Scientist: What surface does the binder cover on this hemerythrin domain-containing protein from Nitriliruptoria?

Colleague: A mostly helical patch with adjoining loops, mixing aromatic and aliphatic side chains with charged ones. All structures and binding effects here are computed, and none has been tested experimentally.

Scientist: The target sequence is: MELTGVPNAVESAKTRRAGMHQLLVELEEAIAAATPGREGAWREQVGASLNRLSGSFAHHVAATEAPDGLFDQVRRRAPRLDGRCRRLARDHRSIAEELAAALAALDGDVEEIRERVLATLARLARHRQLGADLVYEAYDVDLGGSD

The starting design, a 66-residue minibinder, is: SDGMTGAEKAELKQQIADLRVFILDIISEAKKEGDKELVAKLDAFLEMLKDHPSPETVQYVIDALK

Modelled complex:
């Protein structure tokens, strides 16, 4: 019998959720900061925050799209939702591309960077809500095969 | 029941959705680690949360995962 502390799976999931939320808050704060006299520091801070968020998002993509990940579990429970799983996976690609493009544009106009990042954050928030809605539908009200 | 406002119902719906996502994430990790006992416990939590669980049931599951 292996005796371990807190189950690694619980800690890993908690850390990943808390980490993504924290990084979203940090990025919002970084882009909101004033730039007069400190554009270079601002770009460095925003870039570091974007880089961390991009890594965290890549982990989210890998976890949700993996075998036995969120999409597999939803498809097994509610096969009719496969199309929505595929749409969310395409959204993963699009958001990853937007994060990369924002990183590539960091030497541009500050206000244009702010607008681009805010739009990406709005897309990510909508994406996360659509994922929650998907899971809610997969495990709520009977869709003909109520358990 | 009818004692809940529309805003309270929407908040409970969001709590349930977020909790289900969290549990699915843990199941994925537990399967990777081969922890079948944890998977079984988490599947039982998902069963408790099916359809329209009471706020008390939702809180019980939240507390159990802390």
């Amino acid at each position: 019998m292996e005796l371990t502390g807190v189950p690694n799976a619980v800690e890993s999931a908690k850390t990943r959720r808390a980490g993504m939320h924290q990084l979203l808050v940090e990025l919002e704060e970084a882009i909101a900061a004033a730039t007069p006299g400190r554009e270079g520091a601002w770009r460095e801070q925003v870039g570091a925050s974007l880089n961390r968020l991009s890594g965290s998002f890549a982990h989210h993509v890998a976890a949700t799209e993996a075998p036995d990940g969120l999409f597999d579990q939803v498809r097994r429970r509610a096969p009719r939702l496969d199309g929505r799983c595929r749409r969310l996976a395409r959204d993963h690609r699009s958001i990853a591309e937007e994060l990369a493009a924002a990183l590539a544009a960091l030497d541009g106009d500050v206000e244009e960077i702010r607008e681009r990042v805010l739009a990406t954050l709005a897309r990510l928030a909508r994406h996360r809500q659509l994922g929650a809605d998907l899971v809610y539908e997969a495990y709520d009200v009977d869709l003909g095969g109520s358990d | 029941s009818d004692g809940m406002t529309g805003a309270e119902k929407a908040e409970l719906k969001q709590q349930i959705a977020d909790l289900r996502v969290f549990i699915l994430d843990i199941i994925s990790e537990a399967k990777k680690e081969g922890d079948k006992e944890l998977v079984a416990k988490l599947d039982a939590f998902l069963e408790m949360l099916k359809d329209h669980p009471s706020p008390e049931t939702v809180q019980y599951v939240i507390d159990a995962l802390k």

How do they meet?

Colleague: Mainly through the binder's first helix. One end lies against the target's Ala132, Val135, Tyr136 and Tyr139, and the other reaches its Ala9, Arg16, Asp68 and Gln73. Each round compares one binder edit with the parent sequence, the best design up to that point.

Scientist: Give a verdict on V39I: tighter, looser, or same binding?

Colleague: About the same, by prediction. Binder position 39, in the second helix, has no stable target contact as valine or the slightly larger isoleucine. Binder Asp25 gains a salt bridge with target Arg17, and binder Leu38 meets target Val10, without evident benefit. The parent sequence stays.

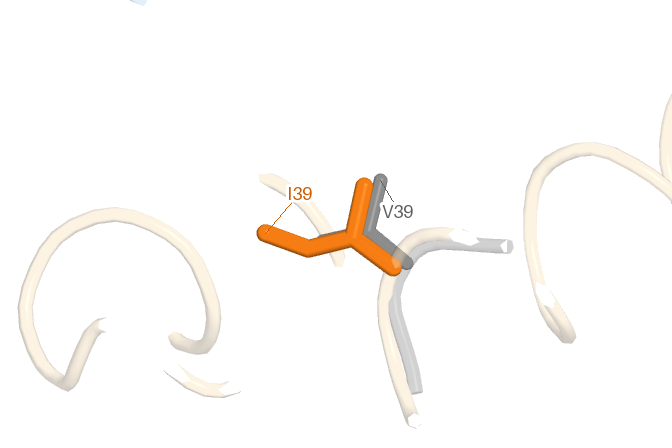
V39I is shown with the old side chain gray and the new one orange; target residues, blue in these close-ups, are too distant to appear. Only one of the repeated predictions is pictured each time, with dashes for its possible hydrogen bonds; the text counts only contacts that most of the models share.

Scientist: Classify K13S as affinity-enhancing, affinity-reducing, or neutral.

Colleague: Affinity-reducing in the model. Binder Lys13, in the first helix, rests against target Tyr136, whereas serine only grazes it and target Ala132. Binder Ile16, Ala17 and Arg20 also lose contacts with that tyrosine. Despite gains elsewhere, serine seems too short to cover the ring.

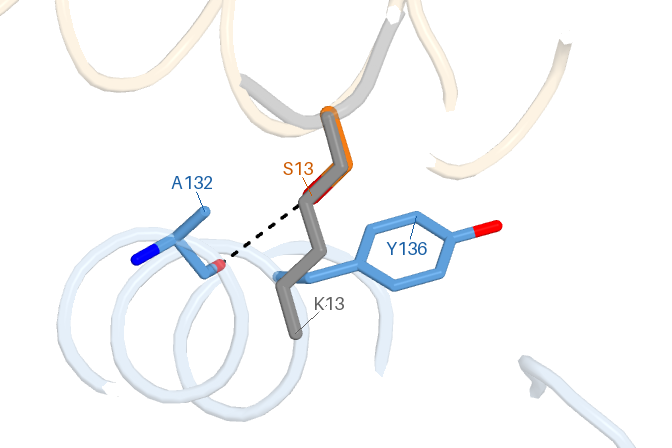
K13S is shown near target Ala132 and Tyr136, with the old binder laid onto the new pose.

Scientist: Is H52M worth pursuing for binding?

Colleague: No, it is predicted to bind worse. The binder's loop residue His52 brushes target Tyr136 and Asp140, and methionine brushes only Tyr136. Binder Asp51 gains contact with target Val141. These small changes leave the decline unexplained.

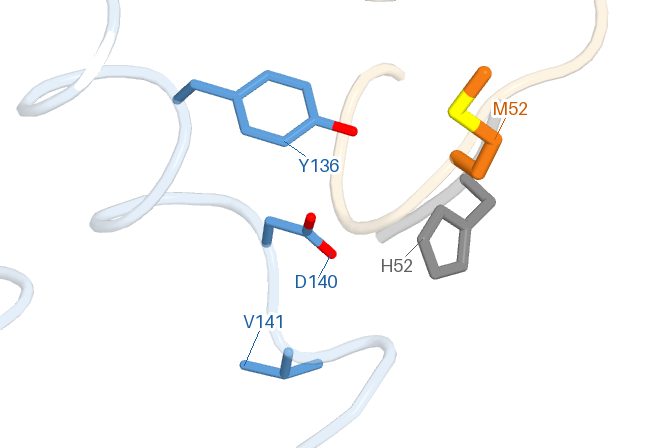
H52M is shown with target Tyr136, Asp140 and Val141.

Scientist: What is the verdict on I62Q: tighter, looser, or the same?

Colleague: Tighter, as modelled, so I62Q enters the parent sequence. Neither residue at this position in the binder's third helix holds a target contact. Elsewhere, binder Asp51 loses a backbone hydrogen bond with target Tyr139 but also escapes the like charge of target Asp140. Reduced repulsion might help, though any link is indirect.

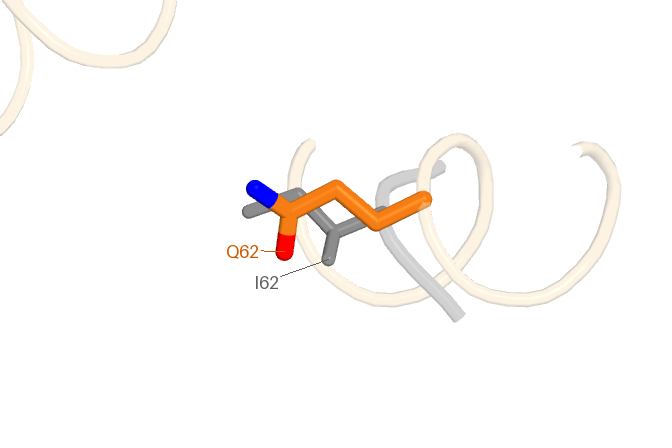
I62Q is shown with no target residue close enough to draw.

Scientist: How would you classify H52N?

Colleague: Strongly affinity-reducing, by prediction. Binder position 52 now has no lasting target contact with either side chain. Binder Ser28 loses its hydrogen bond to the backbone of target Asp68, while binder Tyr60 meets target Met1. Since methionine also does worse here, histidine may support the loop's shape, but the contacts do not establish that.

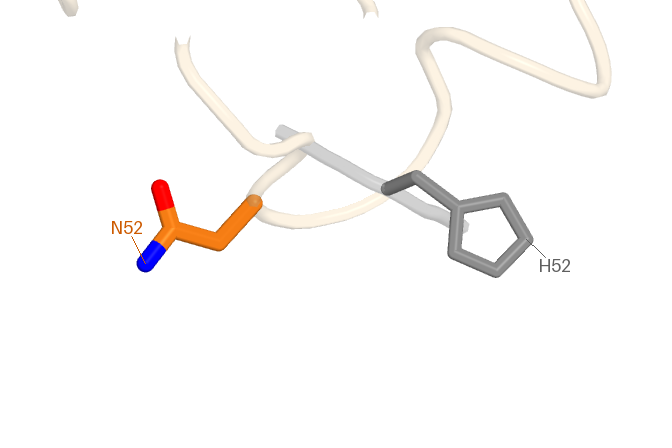
H52N is shown with the old binder laid onto the new pose and no target residue within drawing range.

Scientist: Is K31Y worth taking further?

Colleague: No, its predicted binding is much worse. Binder Lys31, late in the first helix, lies against target Asp68 and forms a salt bridge with it, though it is also near the positive target Arg76. The variant cannot be placed reliably, so its contacts are unknown. Losing the charge that pairs with Asp68 is a plausible cause.

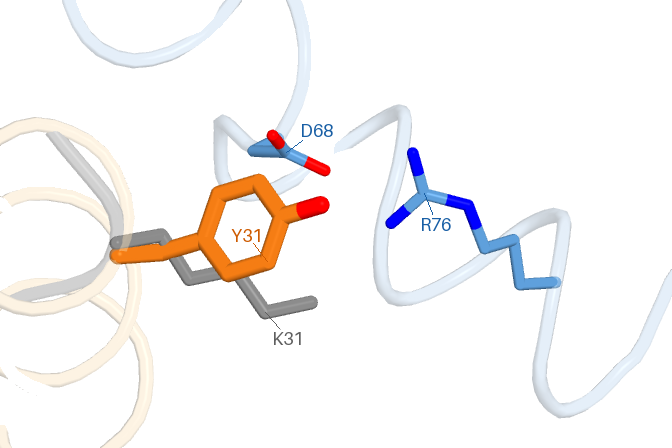
K31Y is shown near target Asp68 and Arg76, with the variant laid onto the earlier design's pose.

Scientist: And K13H: tighter, looser, or the same?

Colleague: Predicted to be tighter, and K13H joins I62Q in the parent sequence. Binder Lys13 touches target Tyr136 and Leu143 at this stage. Histidine keeps only the tyrosine, while binder Lys50 gains contact with target Asp140. Taken with serine's result, this suggests that position 13 needs enough bulk to cover Tyr136, and a compact ring may do that better than a flexible chain.

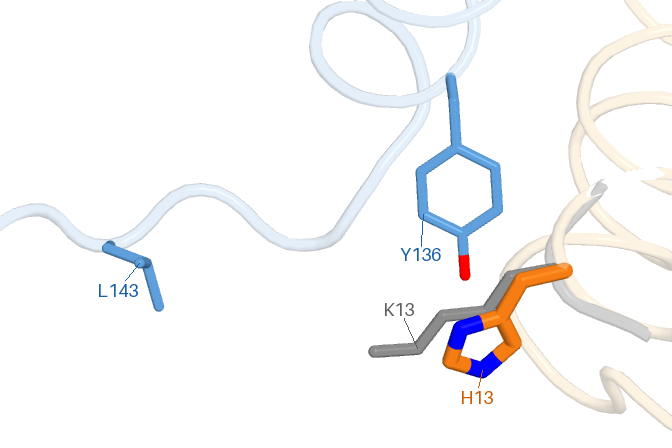
K13H is shown with target Tyr136 and Leu143.

Scientist: Which class does L24P fall into?

Colleague: Sharply affinity-reducing in the model. Binder Leu24, within the first helix, nestles against target Gln73, Val135 and Tyr139, and its backbone hydrogen-bonds to Gln73. The variant has no dependable pose. Proline lacks both leucine's reach and the amide hydrogen a helix needs, so it probably disturbs packing and backbone together.

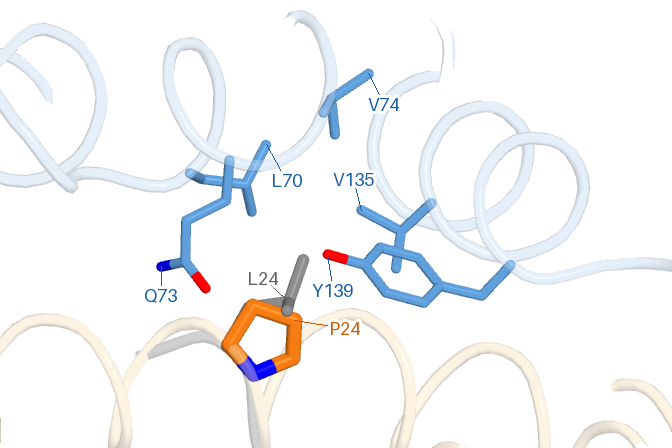
L24P is shown near target Leu70, Gln73, Val135 and Tyr139, with the variant laid onto the earlier design's pose.

Scientist: Does D18S merit pursuing?

Colleague: No, it is expected to bind far worse. Binder Asp18, in the first helix, only skims target Arg17 and Ala132, yet with serine the complex cannot be modelled with confidence. A negative charge near Arg17 may matter, but such light contact hardly explains so large a loss.

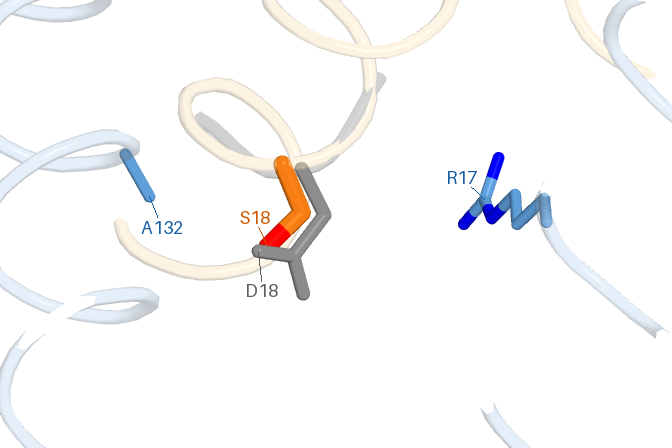
D18S is shown near target Arg17 and Ala132, with the variant laid onto the earlier design's pose.

Scientist: Give me a verdict on A17S.

Colleague: Much looser, by prediction. Binder Ala17, in the first helix, fits against target Ala132 and Tyr136. Serine keeps both contacts and adds a hydrogen bond to the backbone of Ala132. That bond may not repay the cost of stripping water from a hydroxyl in a nonpolar spot, and serine also favors helices less than alanine does.

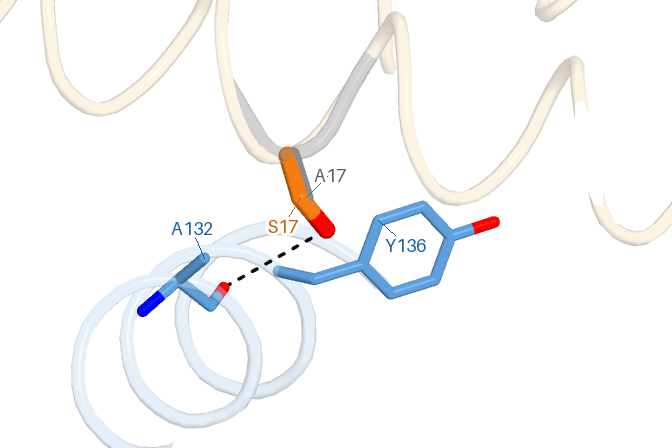
A17S is shown with target Ala132 and Tyr136.

Scientist: Is Q14N affinity-enhancing, affinity-reducing, or neutral?

Colleague: Affinity-reducing, as computed. Binder Gln14, in the first helix, hydrogen-bonds to target Gln129. Asparagine offers the same amide on a chain one carbon shorter and holds no target contact, suggesting that reach matters. A new salt bridge between binder Asp18 and target Arg17 does not make up the difference.

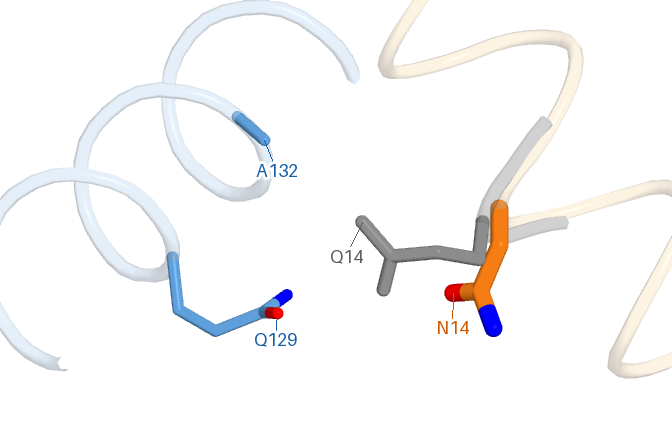
Q14N is shown with target Gln129 and Ala132.

Scientist: Is D35A worth pursuing?

Colleague: No, the model has it binding worse. Binder Asp35, in the loop after the first helix, lightly touches target Pro7, and alanine loses that touch. Aspartate often stabilizes the start of a following helix, so the cost could lie within the binder. The contacts alone say little.

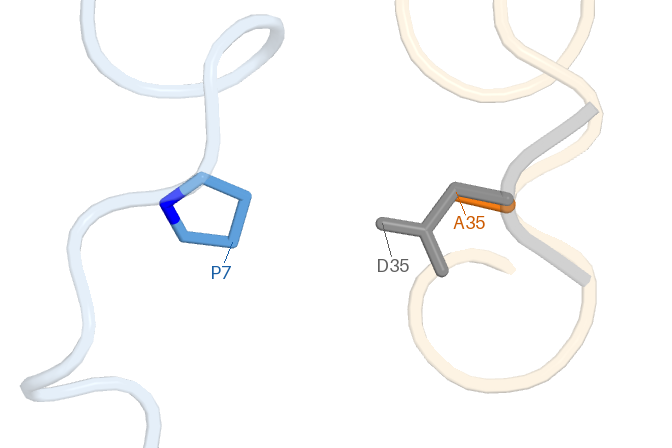
D35A is shown with target Pro7.

Scientist: Tighter, looser, or the same for S28N?

Colleague: Far looser in the prediction. Binder Ser28, in the first helix, hydrogen-bonds to the backbone of target Asp68. With asparagine, the binder's placement is uncertain. A small hydroxyl lets a helix approach a loop closely, and the larger amide may not fit that gap.

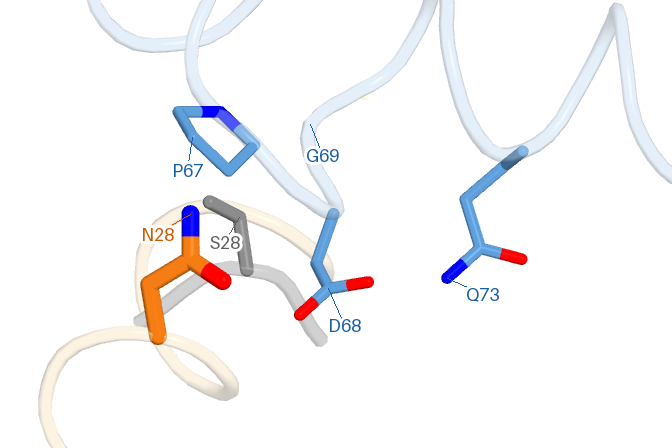
S28N is shown with target Pro67, Asp68, Gly69 and Gln73.

Scientist: How do you classify E29Q?

Colleague: Heavily affinity-reducing, according to the model. Binder Glu29, in the first helix, touches target Ala9 and Arg16 and forms a salt bridge with the arginine. The variant yields no trustworthy pose. Glutamine is nearly the same size but neutral, which points to charge as the important feature.

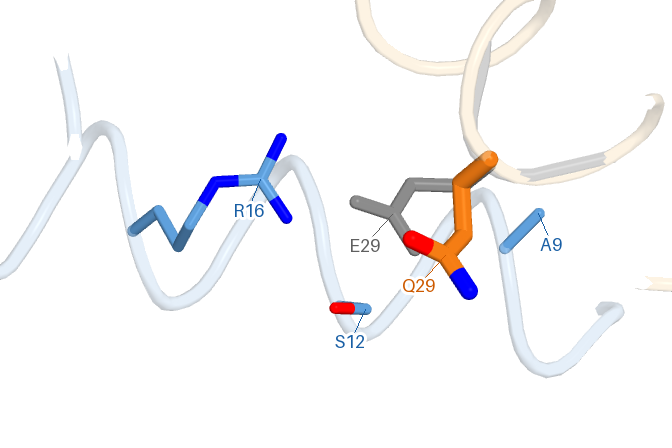
E29Q is shown near target Ala9, Ser12 and Arg16, with the variant laid onto the earlier design's pose.

Scientist: Is R20M worth pursuing for binding?

Colleague: Yes, it is predicted to bind far better, and R20M enters the parent sequence. Binder Arg20, in the first helix, lies against target Val135 and Tyr139 and hydrogen-bonds to the backbone of target Tyr136 and Tyr139. Methionine gives up those bonds, keeps the packing and adds target Val141. Binder Ile16 also reaches Val141, and binder Leu12 and Pro53 meet target Leu143. Binder Lys50 leaves target Asp140 and the like charge of target Arg77. An uncharged, flexible side chain apparently lets this hydrophobic patch close more fully.

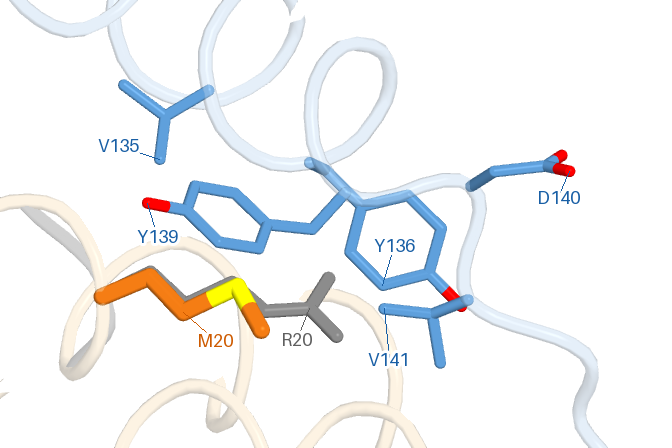
R20M is shown with target Val135, Tyr136, Tyr139, Asp140 and Val141.

Scientist: What is your verdict on L24W?

Colleague: Much looser, as modelled. Binder Leu24 now contacts target Gln73 and Val135. Tryptophan still touches Gln73, reaches target Leu70 and hydrogen-bonds to target Tyr139, but loses Val135 and the backbone bond to Gln73. Binder Ile27 parts from Gln73, and binder Ser28 and Lys31 lose contacts with target Asp68, despite gains for binder Ile26 and Glu29. The bulky ring probably displaces the helix. With proline also faring badly, leucine's size and shape seem well matched here.

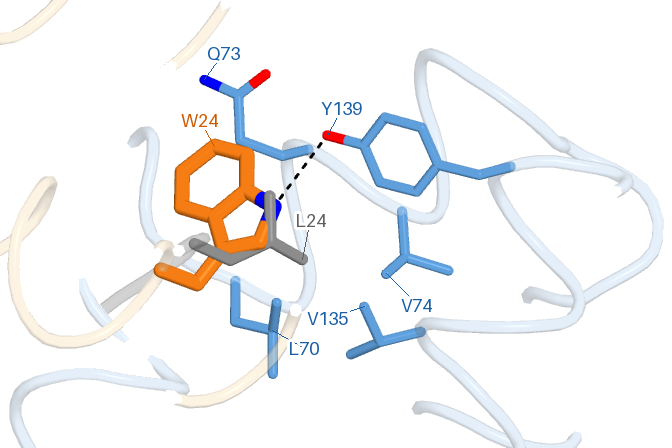
L24W is shown with target Leu70, Gln73, Val135 and Tyr139.

Scientist: Which design comes out best overall?

Colleague: The one carrying K13H/R20M/I62Q, which has a confidently modelled interface and is predicted to bind far better than the start. Its sequence is: SDGMTGAEKAELHQQIADLMVFILDIISEAKKEGDKELVAKLDAFLEMLKDHPSPETVQYVQDALK

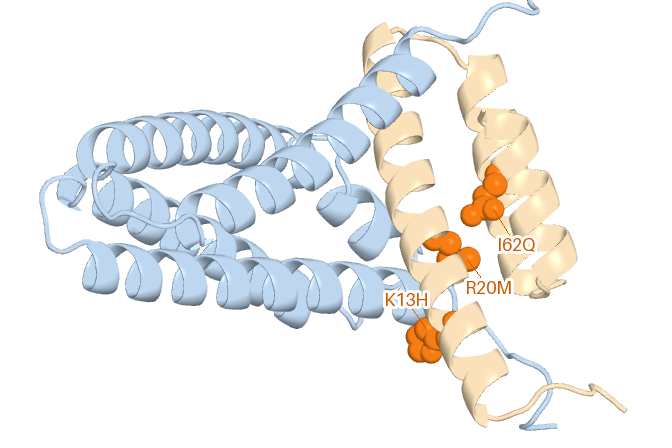
The final complex is shown with the target pale blue, the binder pale orange and the side chains that differ from the start as orange spheres.

Scientist: So what does this target want from a binder?

Colleague: The predictions favor a helix with close, largely nonpolar packing against the target's Ala132, Val135, Tyr136, Tyr139 and Val141. On the binder, that means a histidine ring at 13, a small alanine at 17, methionine at 20 and leucine at 24, supported by Leu12, Ile16 and Val21.

Around that core, they favor polar groups of the right length and charge: binder Gln14 for target Gln129, binder Ser28 and Lys31 for target Asp68, and binder Glu29 for target Arg16. The binder's Asp18, Asp35, His52 and Gln62 are also preferred, for less certain reasons.

They disfavor serine at binder positions 13 and 17, proline or tryptophan at 24, a shorter side chain at 14, a larger one at 28, and loss of charge at 29 or 31. An added hydrogen bond is a poor guide by itself, since in these models the fit of the surrounding side chains appears to matter more.